The target is a helix-hairpin-helix domain-containing protein from Ferrimonas lipolytica, possibly just one domain of it: MSADKGTTTAAVKAPVSATSKAQSSKNRVNINSASATQLANGLTGIGAKKAQAIVEFRSTHGKFKNINELSKVKGIGAELIAKNIERIAL

The starting binder is a nanobody, numbered sequentially rather than by an antibody scheme: QVKLQQSGGGLVQPGGSLRLSCAASESILGFTMIGWYRQAPGNQRELVATIIGEDLIYYADSVKGRFTISRDNAKNTVYLQMNNLEPGDTAVYYCNLHRIDGSSNFAGYWGQGTQVTVSS

In silico complex, binder last:
């Protein structure tokens, strides 16, 4: 859903598109607290191996302080982060 | 709410250049992702280029080496420099800024779209 946003909710016209307003964190996955299963279920292109790598990274290096640090996890780069930007919480 | 005003598109011949601009109504320093998407008729919208955080940059394979994303924080503006344009670059281009507020809030904003047409 993309085109009619500029709009209201949504949508602008949109309808619910993500128009120009803030959204809640509903349906987002917190990369600092979620289990590997929750990460794999909630993030596109991140399966069990990458989800486990996220958990291991934060266990070893501490909680993610910003989204850039997620790119330090093996197998996770800018494209995958961009694809999931609406699904990630810190 | 942040408003995004785009400019800089138009008709250009193959091999030509354009620079797209996207001016935000407030500071862009707080956005976790700023980027450009495009959508040609009949196709899904695709990510073209993005800056994530401070310095993580991604380009789609189809534009690498020809397009450059940049920003001017003092002017609250994001740019896409498009060089060596090809007919396959014809699309409506959208800028998009995302912010993750606090612990859980997400805010995404889209510009109105700018037509780019590459045709002889």
């Amino acid at each position: 859903m993309s085109a009619d946003k500029g709009t209201t909710t949504a949508a602008v016209k949109a309808p619910v598109s993500a128009t120009s307003k803030a959204q809640s964190s509903k349906n987002r996955v917190n990369i600092n607290s979620a289990s590997a299963t929750q990460l794999a279920n909630g993030l596109t292109g991140i399966g069990a191996k990458k989800a486990q790598a996220i958990v291991e990274f934060r266990s070893t290096h501490g909680k993610f302080k910003n989204i850039n640090e997620l790119s330090k996890v093996k197998g996770i780069g800018a494209e995958l982060i961009a694809k999931n930007i609406e699904r990630i919480a810190l | 709410q942040v408003k995004l005003q785009q400019s800089g598109g138009g008709l250009v011949q193959p091999g030509g250049s354009l620079r797209l601009s996207c001016a935000a109504s407030e500071s862009i320093l707080g956005f976790t992702m700023i980027g450009w998407y495009r959508q040609a008729p009949g196709n899904q919208r695709e990510l073209v280029a993005t800056i994530i955080g401070e310095d993580l940059i991604y380009y789609a394979d189809s534009v690498k080496g020809r397009f450059t994303i940049s920003r001017d924080n003092a002017k609250n503006t994001v740019y896409l420099q498009m060089n060596n344009l090809e007919p396959g670059d014809t699309a409506v281009y959208y800028c998009n800024l995302h912010r993750i507020d606090g612990s859980s809030n997400f805010a995404g904003y889209w510009g109105q779209g700018t037509q780019v047409t590459v045709s002889s």

The site is largely helical. The binder's CDR1 meets target Ile67, Ala82 and Ile85, while CDR2 covers Asn68, Ser71, Ala78, Glu79, Ile81 and Ala82. CDR3 reaches Ile85, Glu86, Lys21 and a loop residue, Arg28. Every structure and outcome here is computed; nothing has been measured. Each round mutates the current lead, the best binder so far, and is judged against it.

Binder Thr50 in CDR2 grazes target Ala82, and Phe106 in CDR3 rests against target Glu86. Are T50P and F106L likely to make the binder stickier? No, predicted binding is about the same, so the starting design stays. Pro50 settles against Ala82, but Leu106 only skims target Lys21 and Arg28. The pose shifts and loses hydrogen bonds to target Asn68 and Arg28, so gains and losses may cancel.

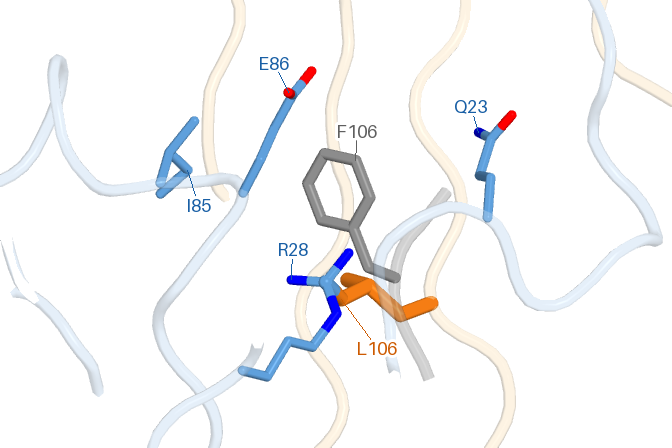
F106L near target Gln23, Arg28, Ile85 and Glu86, with the old side chain gray, the new one orange and the target blue. Only one of the repeated predictions is pictured each time, with dashes for its possible hydrogen bonds; a bond that most other predictions lack is treated as absent in the text.

Binder His98 in CDR3 lies against target Ile85 and Glu86. Should H98Y go forward into affinity maturation? It is optional, since predicted binding seems unaffected, and the current lead stays. In a shifted pose, tyrosine keeps both neighbors and hydrogen-bonds to Glu86, suggesting that another ring with a donor can serve here.

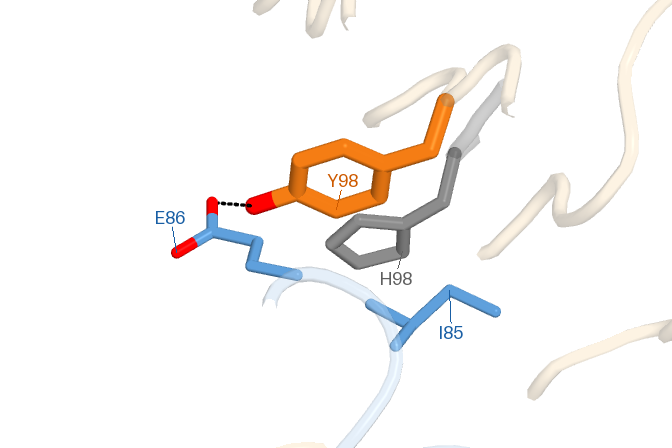
H98Y beside target Ile85 and Glu86.

Binder Tyr58 in CDR2 covers target Ala78 and Glu79, while Ser103 in CDR3 brushes target Ala89. Do Y58D and S103Y improve recognition? No, predicted recognition worsens, and the pair is dropped. The complex cannot be modelled reliably. Aspartate might repel Glu79, though the bulk of Tyr103 could also be responsible.

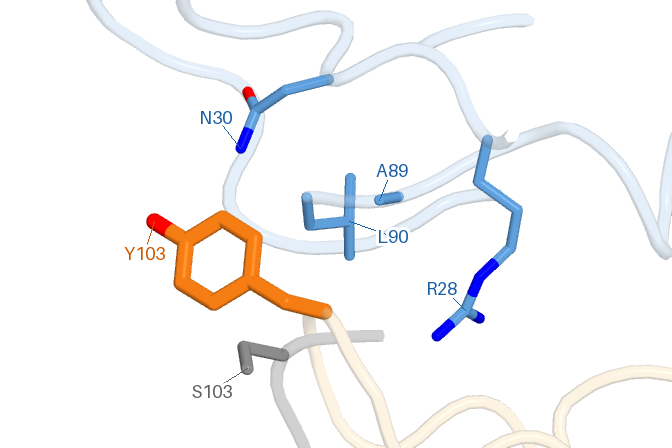
S103Y near target Arg28, Asn30, Ala89 and Leu90.

Binder Glu54 in CDR2 just reaches target Asn68. Would E54D be a gain or a loss for binding? Neither, by prediction, so Glu54 stays. The shorter acid remains marginal, which may explain the indifference, although the pose shifts and binder Asn105 loses its backbone hydrogen bond to target Arg28.

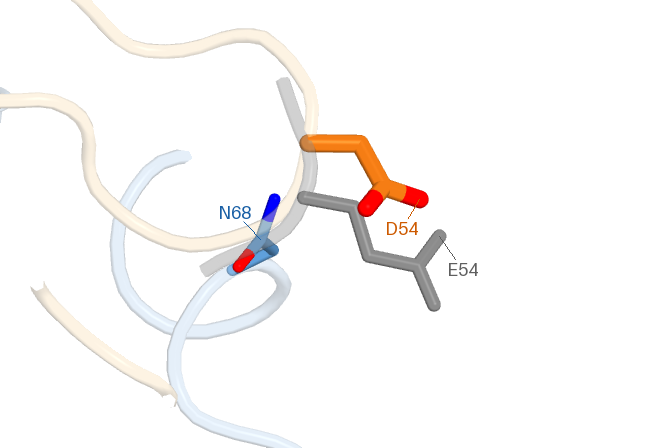
E54D beside target Asn68.

Binder Ser104 in CDR3 lightly contacts target Ser24 and Arg28. Does S104A leave binding increased, decreased or unchanged? Essentially unchanged in the model, and it is not kept. Ala104 takes over the backbone hydrogen bond to Arg28 from binder Asn105, while binder Gly53 gains one to target Asn68. The serine hydroxyl appears dispensable.

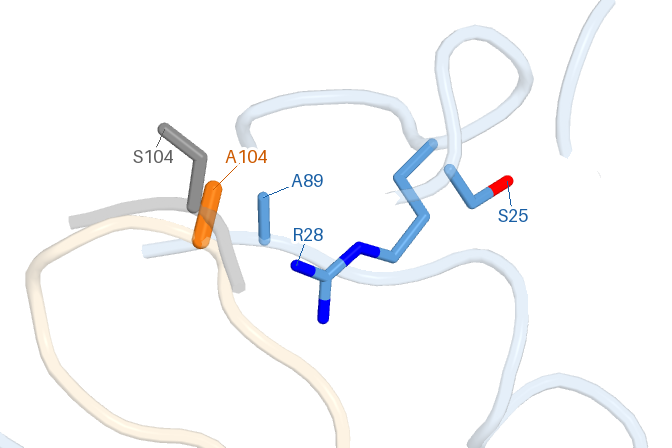
S104A near target Ser25, Arg28 and Ala89.

Binder Ala107 in CDR3 has no lasting contact with the target. With A107E, would the complex be more or less stable? It is predicted to be about equally stable, so the current lead stands. Glutamate finds no steady partner either, and the pose shifts, costing binder Asn105 its bond to target Arg28.

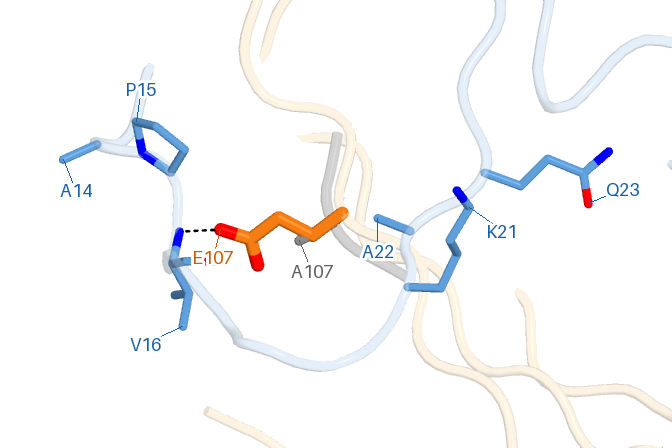
A107E near target Val16, Lys21, Ala22 and Gln23.

Binder Ile100 in CDR3 leans on target Ile85. Is I100Q likely to make the binder stickier? Yes, it is predicted to bind better and becomes the current lead. Gln100 merely grazes target Leu90, but the pose changes: binder His98 now hydrogen-bonds to target Glu86, Asn105 rests against target Arg28, and the backbone bond to Arg28 passes to Phe106. Meanwhile binder Ile52 leaves target Ala82, and Asp55 loses its bond to target Asn68. The benefit probably comes from this reseating more than from glutamine's own contact.

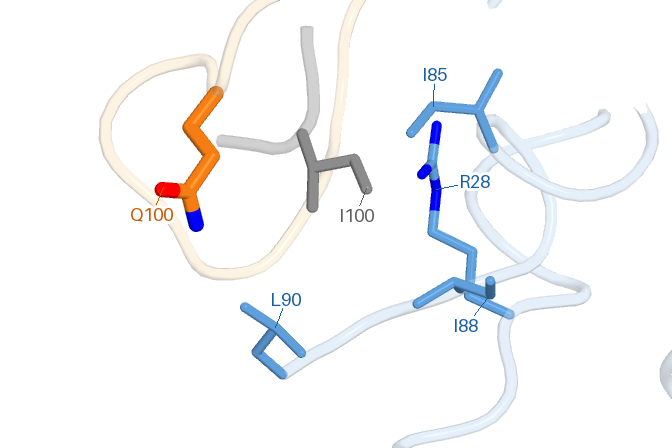
I100Q among target Arg28, Ile85, Ile88 and Leu90.

Binder Gly53 in CDR2 skims target Asn68, while Tyr58 covers target Ala78 and Glu79 and now hydrogen-bonds to the latter. Should G53P and Y58V go forward? No, they seem to undermine predicted binding severely, and no trustworthy pose emerges. Proline may strain the loop, or valine may be too small to replace the ring.

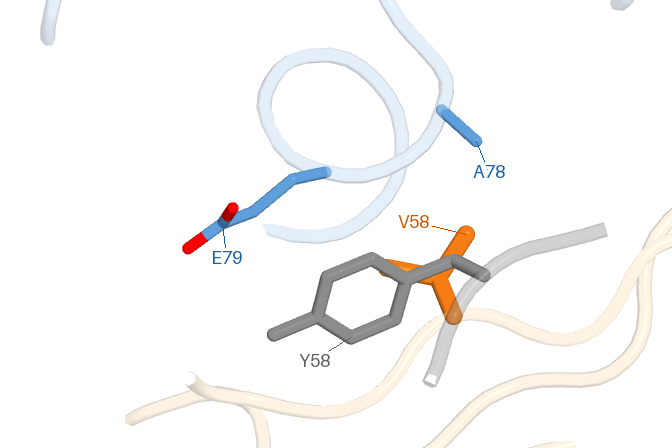
Y58V beside target Ala78 and Glu79.

Binder Tyr58 still engages target Ala78 and Glu79, and Asn105 in CDR3 lies along target Arg28. Do Y58V and N105R improve recognition? No, predicted recognition is far worse, and both are discarded. Val58 reaches Ala78 but loses Glu79, while Arg105 brings positive charge close to Arg28. Lost coverage and repulsion are both plausible causes.

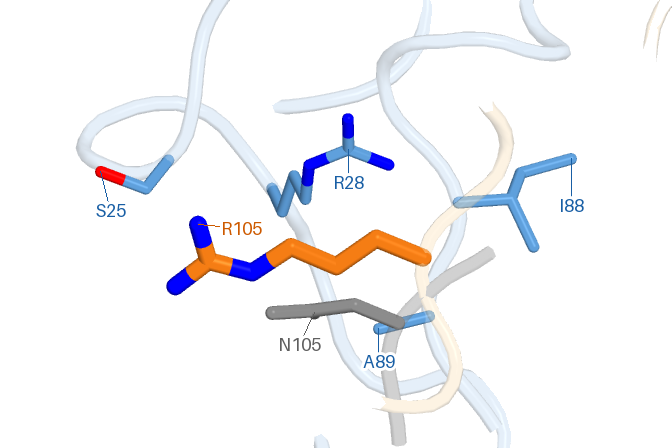
N105R near target Ser25, Arg28, Ile88 and Ala89.

At the same binder positions, facing the same target residues, would Y58F and N105I be a gain or a loss? A predicted gain, and both join the current lead. Phe58 keeps Ala78 and Glu79 covered without the hydrogen bond, so the hydroxyl looks expendable. Ile105 sits against Arg28, whose long hydrocarbon stem can suit a nonpolar partner. Neither mutation can be credited alone.

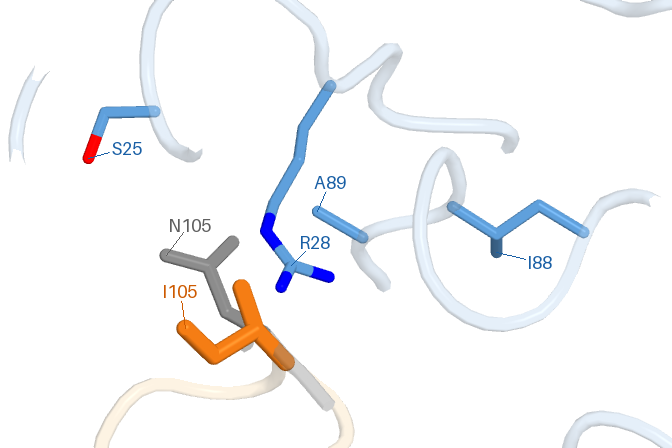
N105I near target Ser25, Arg28, Ile88 and Ala89.

Binder Gly53 hardly reaches target Asn68, and Phe58 lies over target Ala78 and Glu79. Do G53R and F58H leave binding increased, decreased or unchanged? Decreased, by prediction, so neither is kept. Arg53 contacts target Asn66 and Asn68, hydrogen-bonding to the latter, and His58 retains the ring's neighbors. These contacts do not explain the decline, though a smaller, more polar ring may fit less well.

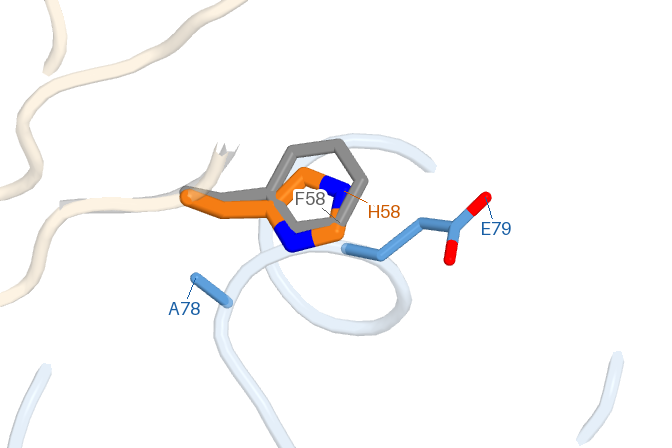
F58H beside target Ala78 and Glu79, with the earlier binder superimposed on the new pose.

Binder Phe58 covers target Ala78 and Glu79, and Phe106 now nestles against target Ile67 and Ile85. With F58H and F106Q, would the complex be more or less stable? Much less stable in the model, and the current lead stands. His58 keeps its neighbors, but Gln106 abandons the isoleucines for target Gln23. The pose shifts, breaking the binder's links from His98 to target Glu86, Ser104 to Leu90 and Ile105 to Arg28. Losing a hydrophobic anchor may unsettle CDR3, though His58 could contribute.

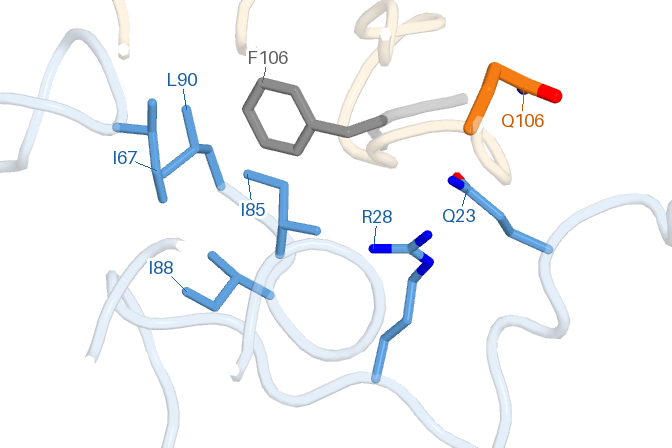
F106Q near target Gln23, Arg28, Ile67 and Ile85.

Binder His98 touches target Ile85 and hydrogen-bonds to target Glu86. Is H98D likely to make the binder stickier? No, it is predicted to be far less sticky and is dropped. The model finds no convincing pose. Aspartate probably fails by removing both the ring and the donor while setting a negative charge beside Glu86.

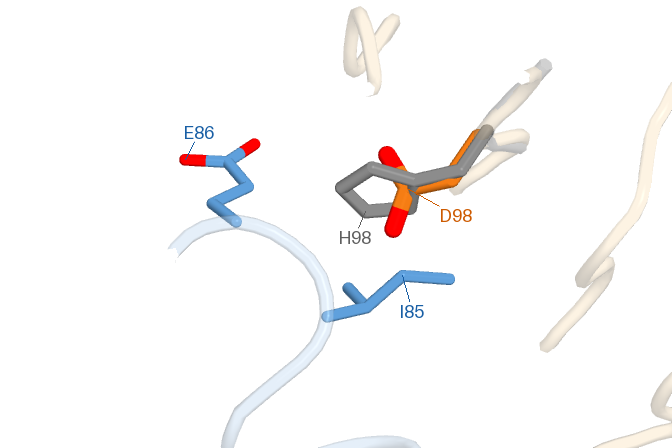
H98D beside target Ile85 and Glu86, with the variant superimposed on the earlier pose.

In CDR2, binder Leu56 rests on target Ser71 and Ala78, and Ile57 grazes Ala78. Should L56P and I57V go forward? No, they seem to weaken predicted binding. Pro56 keeps leucine's neighbors, Val57 drifts out of steady contact, and binder Thr50 picks up Ala78. The contacts offer little explanation, though proline may constrain the backbone unfavorably.

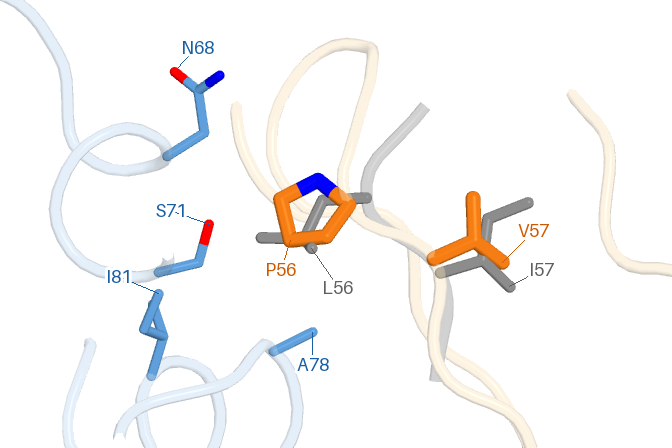
L56P and I57V near target Asn68, Ser71, Ala78 and Ile81.

Binder His98 still contacts target Ile85 and bonds to Glu86. Does H98F improve recognition? No, predicted recognition worsens sharply, so histidine stays. Phenylalanine touches both residues but cannot hydrogen-bond, and the shifted pose takes binder Phe106 off target Ile67. Since tyrosine supplied that bond and was tolerated in the starting design, a ring here appears to need a donor too.

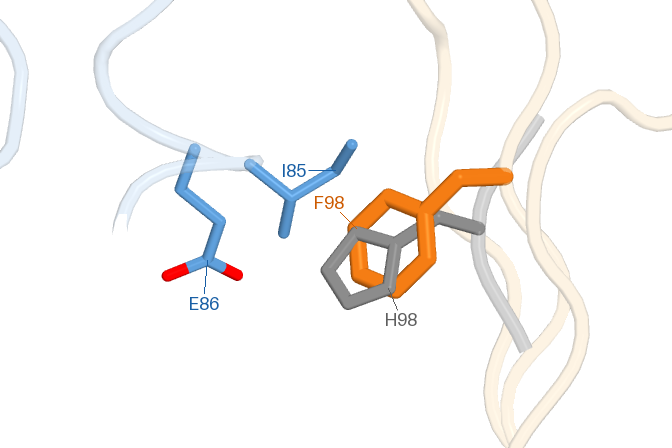
H98F beside target Ile85 and Glu86.

Binder Leu56 lies between target Ser71 and Ala78. Would L56M be a gain or a loss? A predicted loss, so it is set aside. Methionine meets the same residues, leaving the result unexplained by contacts, although its more flexible chain may cost more to hold still.

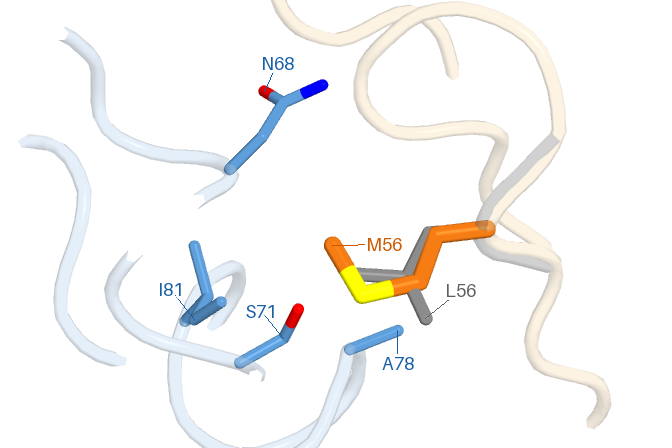
L56M near target Asn68, Ser71, Ala78 and Ile81, with the earlier binder superimposed on the new pose.

Binder Thr32 in CDR1 brushes target Ile67, and Phe58 covers target Ala78 and Glu79. Do T32I and F58N leave binding increased, decreased or unchanged? Greatly decreased in the prediction, and both are dropped. Ile32 contacts Ile67 more fully and Asn58 keeps its neighbors, but binder Ser104 loses its backbone bond with target Leu90. Removing the broad ring is a plausible cause, though not an isolated one.

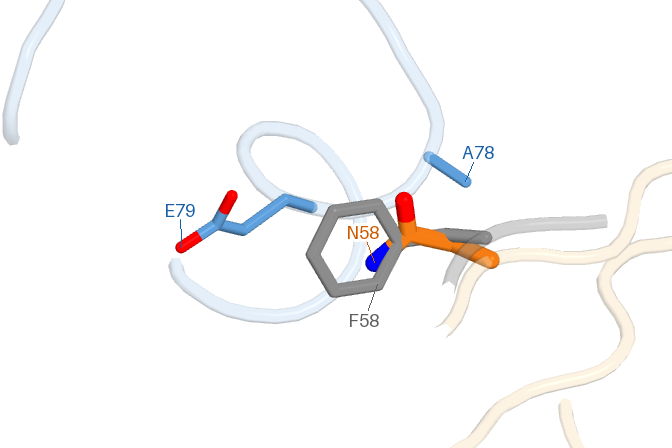
F58N beside target Ala78 and Glu79.

Binder Leu56 contacts target Ser71 and Ala78, while Ser104 lies against target Leu90, bonded backbone to backbone. With L56N and S104G, would the complex be more or less stable? More stable, by prediction, and this becomes the current lead. Asn56 hydrogen-bonds to target Asn68 and Ser71 while still touching Ala78, which binder Thr50 now reaches too. Gly104 keeps the backbone bond without a side chain. An amide may suit this polar patch better than leucine, but glycine could share the credit.

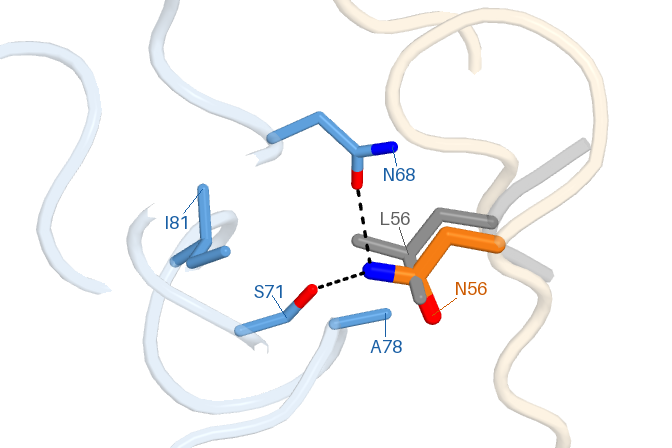
L56N near target Asn68, Ser71, Ala78 and Ile81.

Binder Glu54 now has no persistent target contact. Is E54D likely to make this binder stickier? No, predicted binding is about unchanged, and the current lead stands. Aspartate also stays clear of the target, so the length of this acid probably matters little.

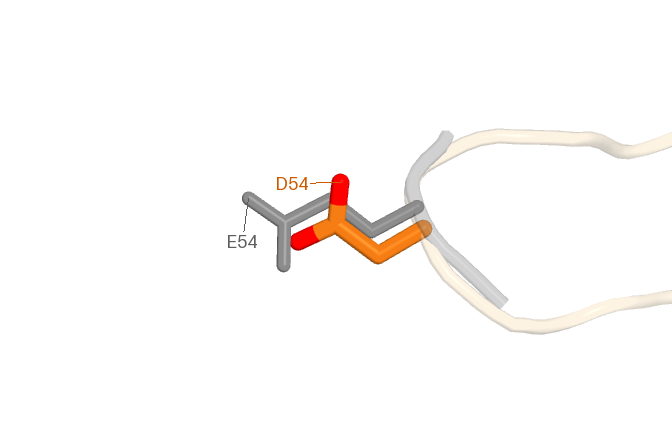
E54D, with no target residue close enough to be drawn.

The best design carries L56N, Y58F, I100Q, S104G and N105I. It is predicted to bind far better than the start, with a confidently modelled interface: QVKLQQSGGGLVQPGGSLRLSCAASESILGFTMIGWYRQAPGNQRELVATIIGEDNIFYADSVKGRFTISRDNAKNTVYLQMNNLEPGDTAVYYCNLHRQDGSGIFAGYWGQGTQVTVSS

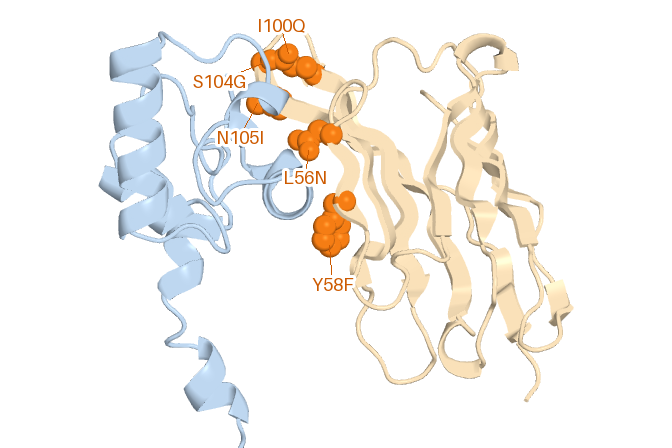
The final complex, target pale blue and binder pale orange, with side chains that differ from the start as orange spheres.

The predictions favor nonpolar cover for the target's helices, with hydrogen bonds at their polar residues. Binder Thr32, Met33, Thr50, Ile52 and Phe106 together cover target Ile67, Ala78, Ile81, Ala82, Ile85 and Ile88, and framework Leu47 meets Glu79. Binder position 98 appears to need a ring that can donate a hydrogen bond to target Glu86, the best-isolated lesson here. Glutamine is favored over isoleucine at 100, apparently through its effect on the pose.

Evidence from paired mutations is less certain. It favors a large aromatic at binder position 58 over target Ala78 and Glu79, an amide at 56 for target Asn68 and Ser71, and an uncharged, nonpolar side chain at 105 against target Arg28. Position 104 needs only its backbone to bond with target Leu90.

The predictions argue against aspartate or phenylalanine at binder position 98 and methionine at 56. More tentatively, they disfavor like charges facing target Arg28 or Glu79, smaller side chains than phenylalanine at 58, glutamine at 106, and proline at 53 or 56.